A proline on one strand of the target sits at the center of this binding site, with hydrophobic side chains from a 79-residue minibinder gathered around it. The target is a putative zinc ribbon domain-containing protein from Flavobacteriaceae.

Target sequence: MKPVICQSCGLPFTIEISGTNRDGSKNMDYCINCFKNGEFVDHSLSLHELEIKLLEMAEIHNEISLEEAQQIIRILPDLKRWKMSSI

Starting binder: PTEAEEDAALDAVYVDVNAVLDRGVAAGDSPGVIKATRQELDALVDRYAEAHGLSPTFTMLLKVLSRLLLKEFRKKAAQ

Computed backbone of the complex, before any changes:
Amino acid sequence: MKPVICQSCGLPFTIEISGTNRDGSKNMDYCINCFKNGEFVDHSLSLHELEIKLLEMAEIHNEISLEEAQQIIRILPDLKRWKMSSI
Amino acid sequence: PTEAEEDAALDAVYVDVNAVLDRGVAAGDSPGVIKATRQELDALVDRYAEAHGLSPTFTMLLKVLSRLLLKEFRKKAAQ
């Protein structure tokens, strides 16, 4: 019921839009757009590319505000996907 | 409020969110309909946030969530 933060893209999700494990069960670490069938959808995605995509959601697509995008960008390095692969 | 009271309030707002999502998807794919649906979702989240004293950060989280749900509901409807 309570929303959680996708540990890849930083966007909120609920069970309805969660990722899936290889066995088809729900993954509550990652959202449906980031994690399917036990694998990252874009396994070569970089933090820089993700930052650009979040800004595009705000400035081009009007899907989130610029303030929201910047706040999400600030937390990205602390997310599970990025902690071990970051600097 | 208690965790149980917060969960009940989230369940109630989720019912209202789903109703708005279903109506918005049924109304069509035009940019005007999408914009109107987003505005309705924002107003719903704002009313919920005010009624329950939610922080600005959590209110923003709910608004972002509502927009992502709209995107997914429209994707499923287009299949």

That proline is P12, and the binder's third helix covers it with L61, V64, L65 and L68. Around this patch, binder D7 and K71 form salt bridges with target K2 and E63. Every structure and outcome here is a computed prediction, untested at the bench. Each variant applies its swaps to the working design, meaning the best binder so far, and is ranked against it.

For M60A, the predicted call is no difference. M60, on helix 3, rests against target E68 and Q71, while alanine only grazes E68. That packing appears dispensable, but with nothing gained, methionine stays.

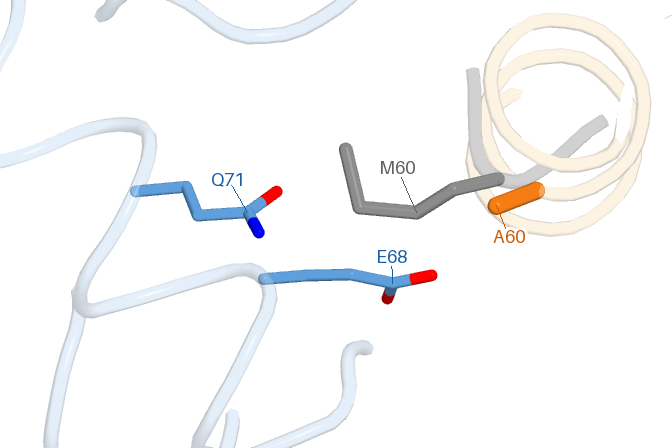
M60A beside target E68 and Q71, with the old side chain gray, the new one orange and target residues blue. These views use one predicted model apiece and draw its polar contacts as dashes; only those that persist from model to model count as bonds in the text.

R38Y, T57D and V64H are flagged for a large predicted affinity loss. R38, on helix 2, normally hydrogen-bonds to the backbone of target N62, T57 skims Q71, and V64 nestles among target P12, I64 and E68. The variant cannot be placed reliably. Histidine may fit valine's spot poorly, though any of the swaps could contribute.

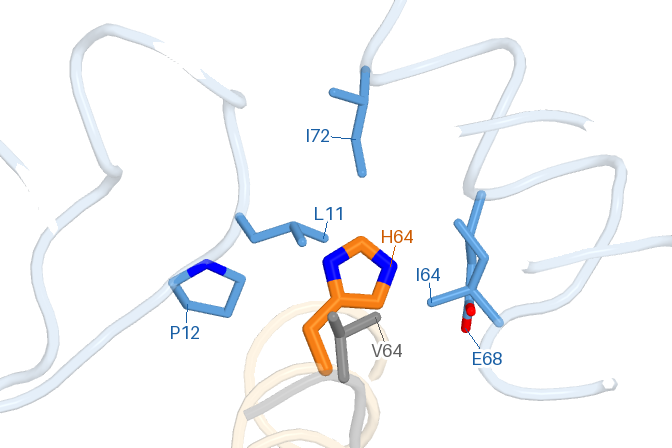
V64H among target P12, I64 and E68.

The binder with L65P is predicted to fall far short of the working design. Leucine spans target P3, P12, F13 and T14, and no dependable complex emerges with proline, which probably both removes that packing and distorts helix 3.

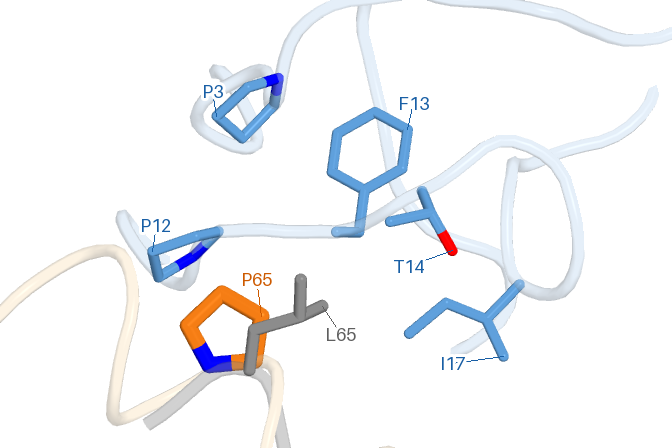
L65P with target P3, P12, F13 and T14.

On E6I with L61E, the computed verdict is a tie, and neither is kept. Position 6 has no stable partner either way. Glutamate at 61 lies against target I5 and P12 as leucine does, perhaps using the nonpolar stem of its side chain.

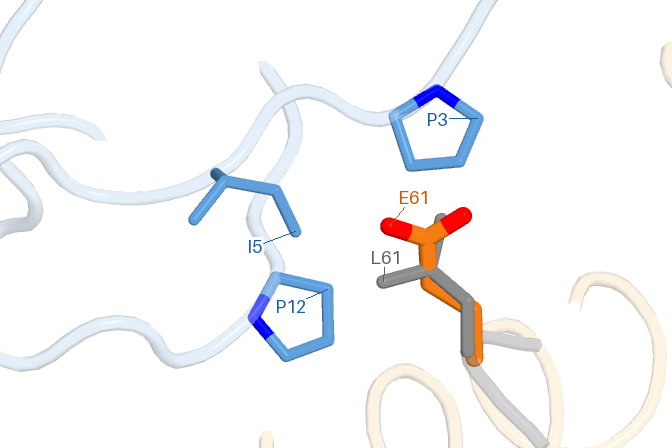
L61E near target P3, I5 and P12.

For R38H, V64K and L68N, the forecast is a steep drop in affinity, with no trustworthy bound structure. V64 and L68 ordinarily cover target P12, with L68 also reaching L11. A charge and a polar amide plausibly suit that greasy surface badly, though R38's hydrogen bond is also at stake.

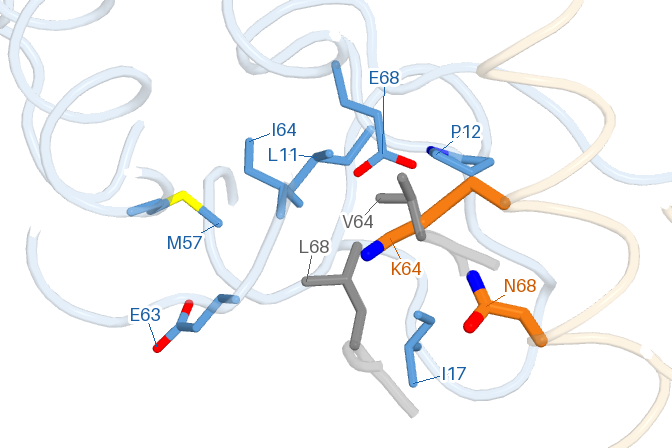
V64K and L68N around target L11, P12 and I64.

A binder carrying L68W and E72W is expected to underperform the working design. Tryptophans replace the leucine on target L11 and P12 and the glutamate on I17. Crowding is possible, but the binding geometry is too uncertain to say.

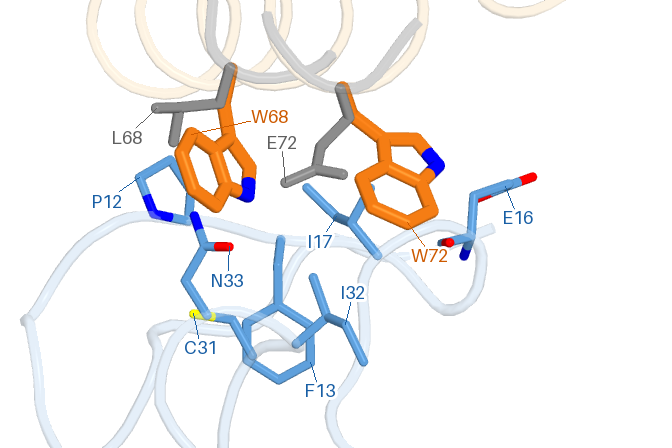
L68W and E72W near target P12, I17 and I32.

L10E, R38H and V64L together get a predicted call of worse. The original residues touch target K2, the N62 backbone and the P12 patch, respectively. Even with position 64 still hydrophobic, the variant has no convincing placement, so the cause stays open.

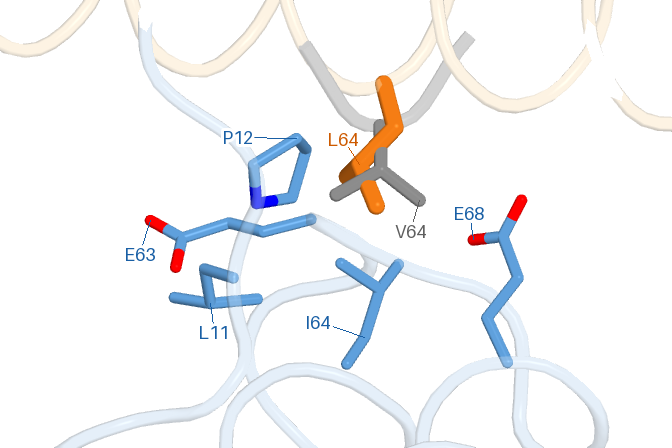
V64L beside target P12, I64 and E68.

F73R is flagged for a large predicted affinity gain. Phenylalanine at this spot on helix 3 has no lasting target contact, whereas arginine forms a salt bridge with target E16. A long, positive side chain seems to put an idle position to work. On helix 1, binder E3 pairs with target K2 and Y14 meets M1, while L10 leaves K2. R73 joins the working design.

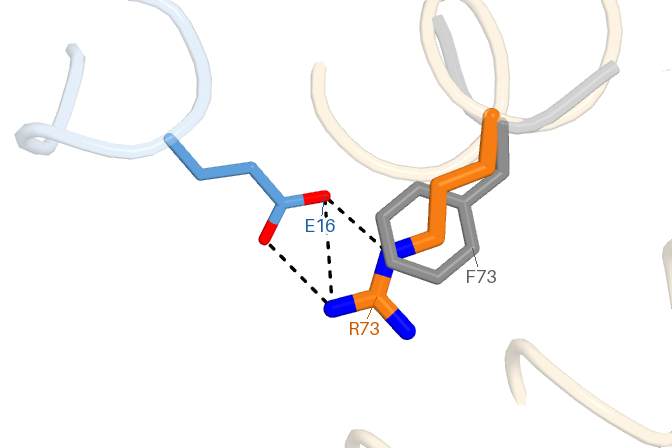
F73R next to target E16.

With V13L, Y14E and L61F, the binder is predicted to outbind the working design by a wide margin. L13 reaches target M1, which valine does not hold, and E14 keeps tyrosine's packing on M1 while adding a hydrogen bond to its backbone. F61 covers target I5 and P12, where leucine in the working design touches P3 and P12. Binder L10, V17 and L62 also pick up K2, M1 and P3, respectively. A closer wrap around the start of the target chain likely helps, though no swap can take sole credit. All three carry forward.

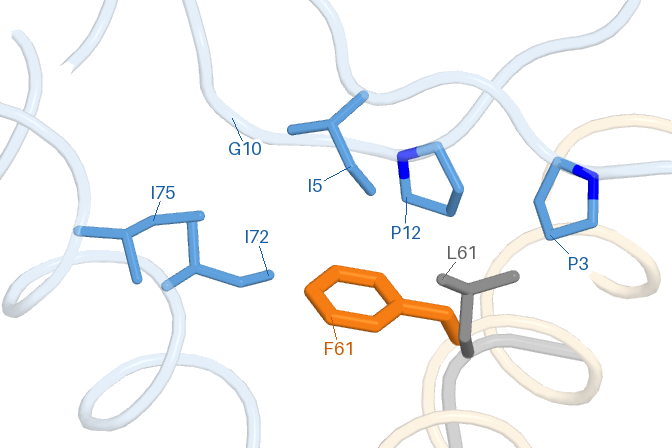
L61F among target P3, I5 and P12.

The computed verdict on R67Y with E72R is worse. Tyrosine trades R67's salt bridge to target E68 for a hydrogen bond and packing with E63, while position 72 stays on I17. The lost charge pair is a plausible cause.

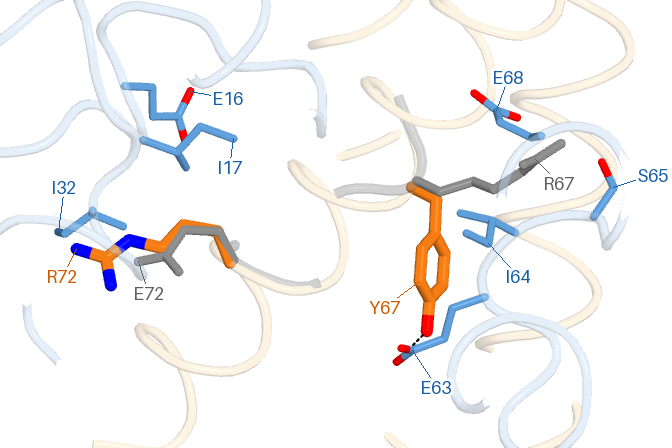
R67Y and E72R with target I17, E63 and E68.

R73H draws a flag for lower predicted affinity. Histidine still touches target E16 and hydrogen-bonds to it, but the salt bridge disappears, as does the one from binder E3 to target K2. Histidine is mostly neutral, which suggests that charge matters here.

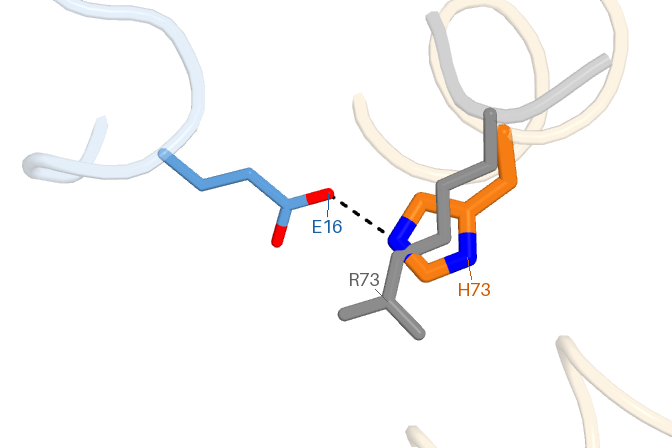
R73H beside target E16.

The binder with L10E and F58W trails the working design in the predictions. E10 keeps the backbone hydrogen bond to target M1 but gives up leucine's packing on K2, and binder E3 loses K2 as well. Position 58 touches target P3 with either ring. A looser hold on K2 may be responsible, although tryptophan could share the blame.

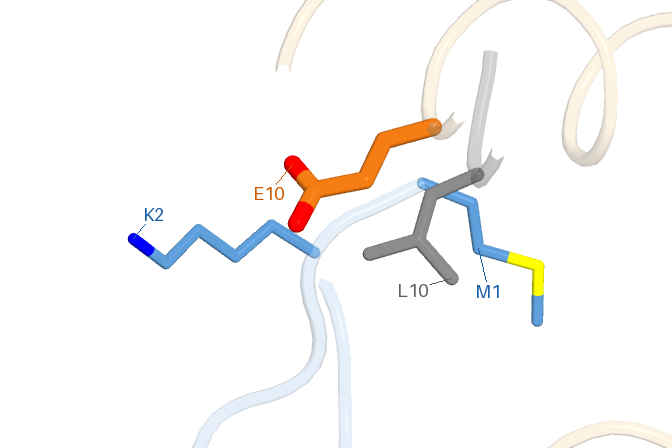
L10E alongside target M1 and K2.

For L65Y, R73L and K76R, the predicted call is far worse. Tyrosine retains leucine's partners and adds a hydrogen bond to target T14, yet binder F58 slips off P3 and L68 off P12. L73 forfeits the E16 salt bridge, and position 76 merely brushes I17 instead of E16. Both lost charge and extra bulk at the center may hurt.

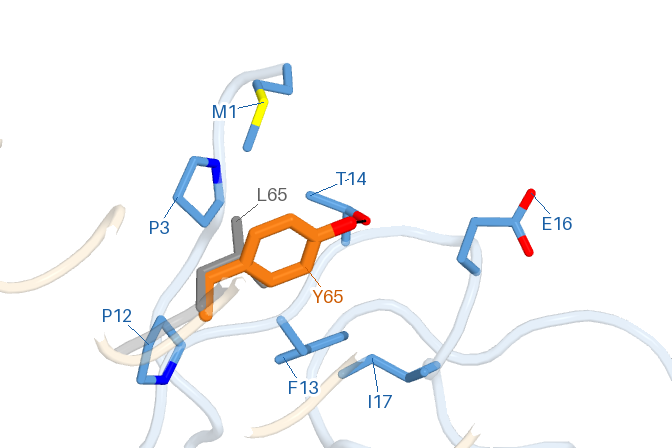
L65Y among target P3, P12, T14 and E16.

E14D, F58M and L65Y are flagged for a large loss of computed affinity. The shorter D14 drops the hydrogen bond to target M1, M58 lets go of P3, and the K2 salt bridges vanish. Y65 again bonds to T14 and now touches I17. Both variants with this tyrosine fare badly, hinting that it displaces its neighbors, but neither isolates it.

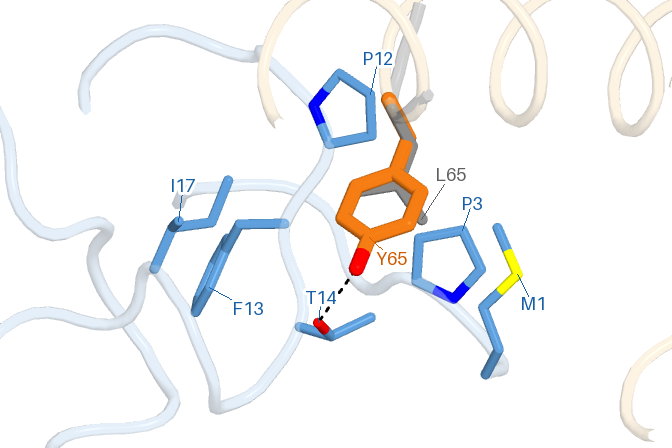
L65Y with target M1, P12, T14 and I17.

The binder with F58L and E72H is predicted to beat the working design. Leucine preserves the contact with target P3, which binder F61 now reaches too. Histidine keeps glutamate's contact with target I17 and adds E16. Removing a negative charge beside E16 may help, as may a smaller side chain at 58. Both swaps are kept.

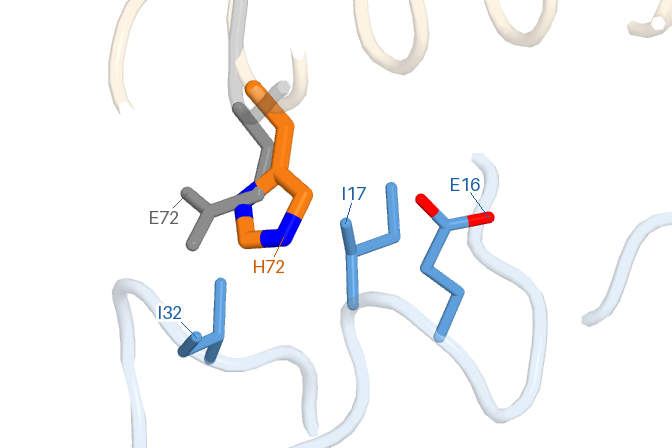
E72H near target E16, I17 and I32.

On H72W, the computed call is about even. Tryptophan holds on to target E16 and I17 and extends to I32. There seems to be room for a larger ring but no reward for it, so histidine stays.

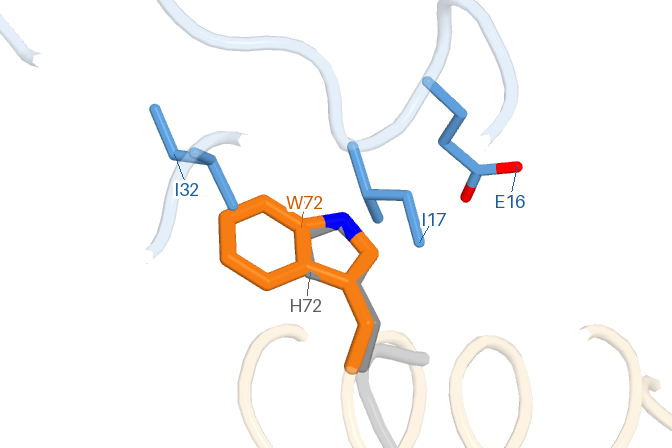
H72W near target E16, I17 and I32.

For L65E, L68Q and R73H, the forecast is weaker binding. E65 loses leucine's contact with target F13, Q68 only skims the L11 and P12 surface that leucine covers, and H73 reduces the E16 salt bridge to a hydrogen bond. Polar groups probably suit the central patch poorly, but R73H is unfavorable alone, so their share is unclear.

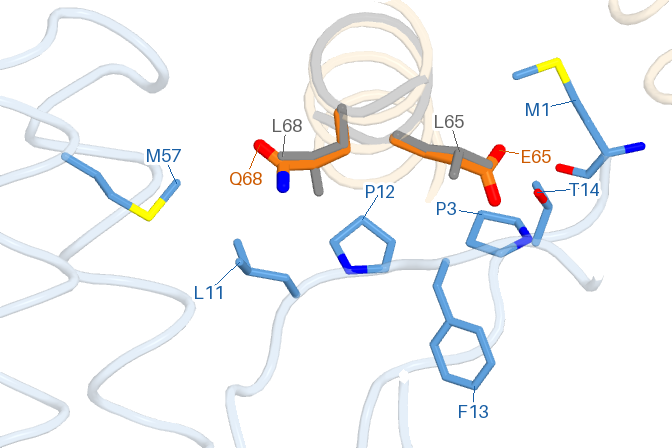
L65E and L68Q over target L11, P12 and F13.

With F61I, R67E and L68F, the binder is expected to lag behind the working design. Isoleucine loses the ring's contact with target I5, and reversing the charge at 67 breaks the E68 salt bridge. F68 keeps L11 but leaves P12 for I17, C31 and N33. Those new contacts apparently do not repay the losses.

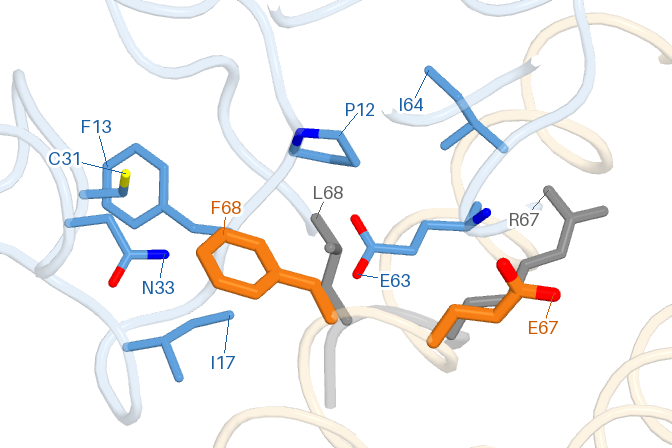
L68F and R67E with target P12, I17, N33 and E63.

The best design overall carries V13L, Y14E, F58L, L61F, E72H and F73R. It is predicted to bind far better than the start, with a confidently modelled interface.

Final binder: PTEAEEDAALDALEVDVNAVLDRGVAAGDSPGVIKATRQELDALVDRYAEAHGLSPTLTMFLKVLSRLLLKHRRKKAAQ

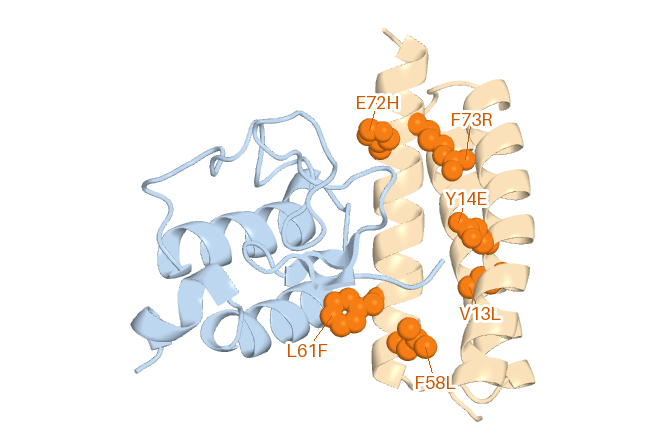
The final complex, with the target pale blue, the binder pale orange and side chains that differ from the start as orange spheres.

The predictions favor a hydrophobic face on helix 3 over target P12 and its neighbors, made of binder F61, V64, L65 and L68. Position 61 shows some tolerance, but every variant that changes 64, 65 or 68 ranks lower, usually with other swaps alongside. Proline, polar groups and extra bulk look best avoided at those positions.

They also favor enclosing target M1, K2 and P3 with aliphatic side chains at binder positions 10, 13, 17, 58 and 62, supported by E14's hydrogen bond to the M1 backbone and D7's salt bridge to K2.

At the rim, the preferred binder answers the target's glutamates with positive charge: R73 for E16, R67 for E68 and K71 for E63. Arginine at 73 has the clearest support from single swaps, while neighboring position 72 accepts either histidine or tryptophan. Variants that trade the salt bridge at 67 or 73 for a hydrogen bond are predicted to bind less well, so those charges are worth keeping.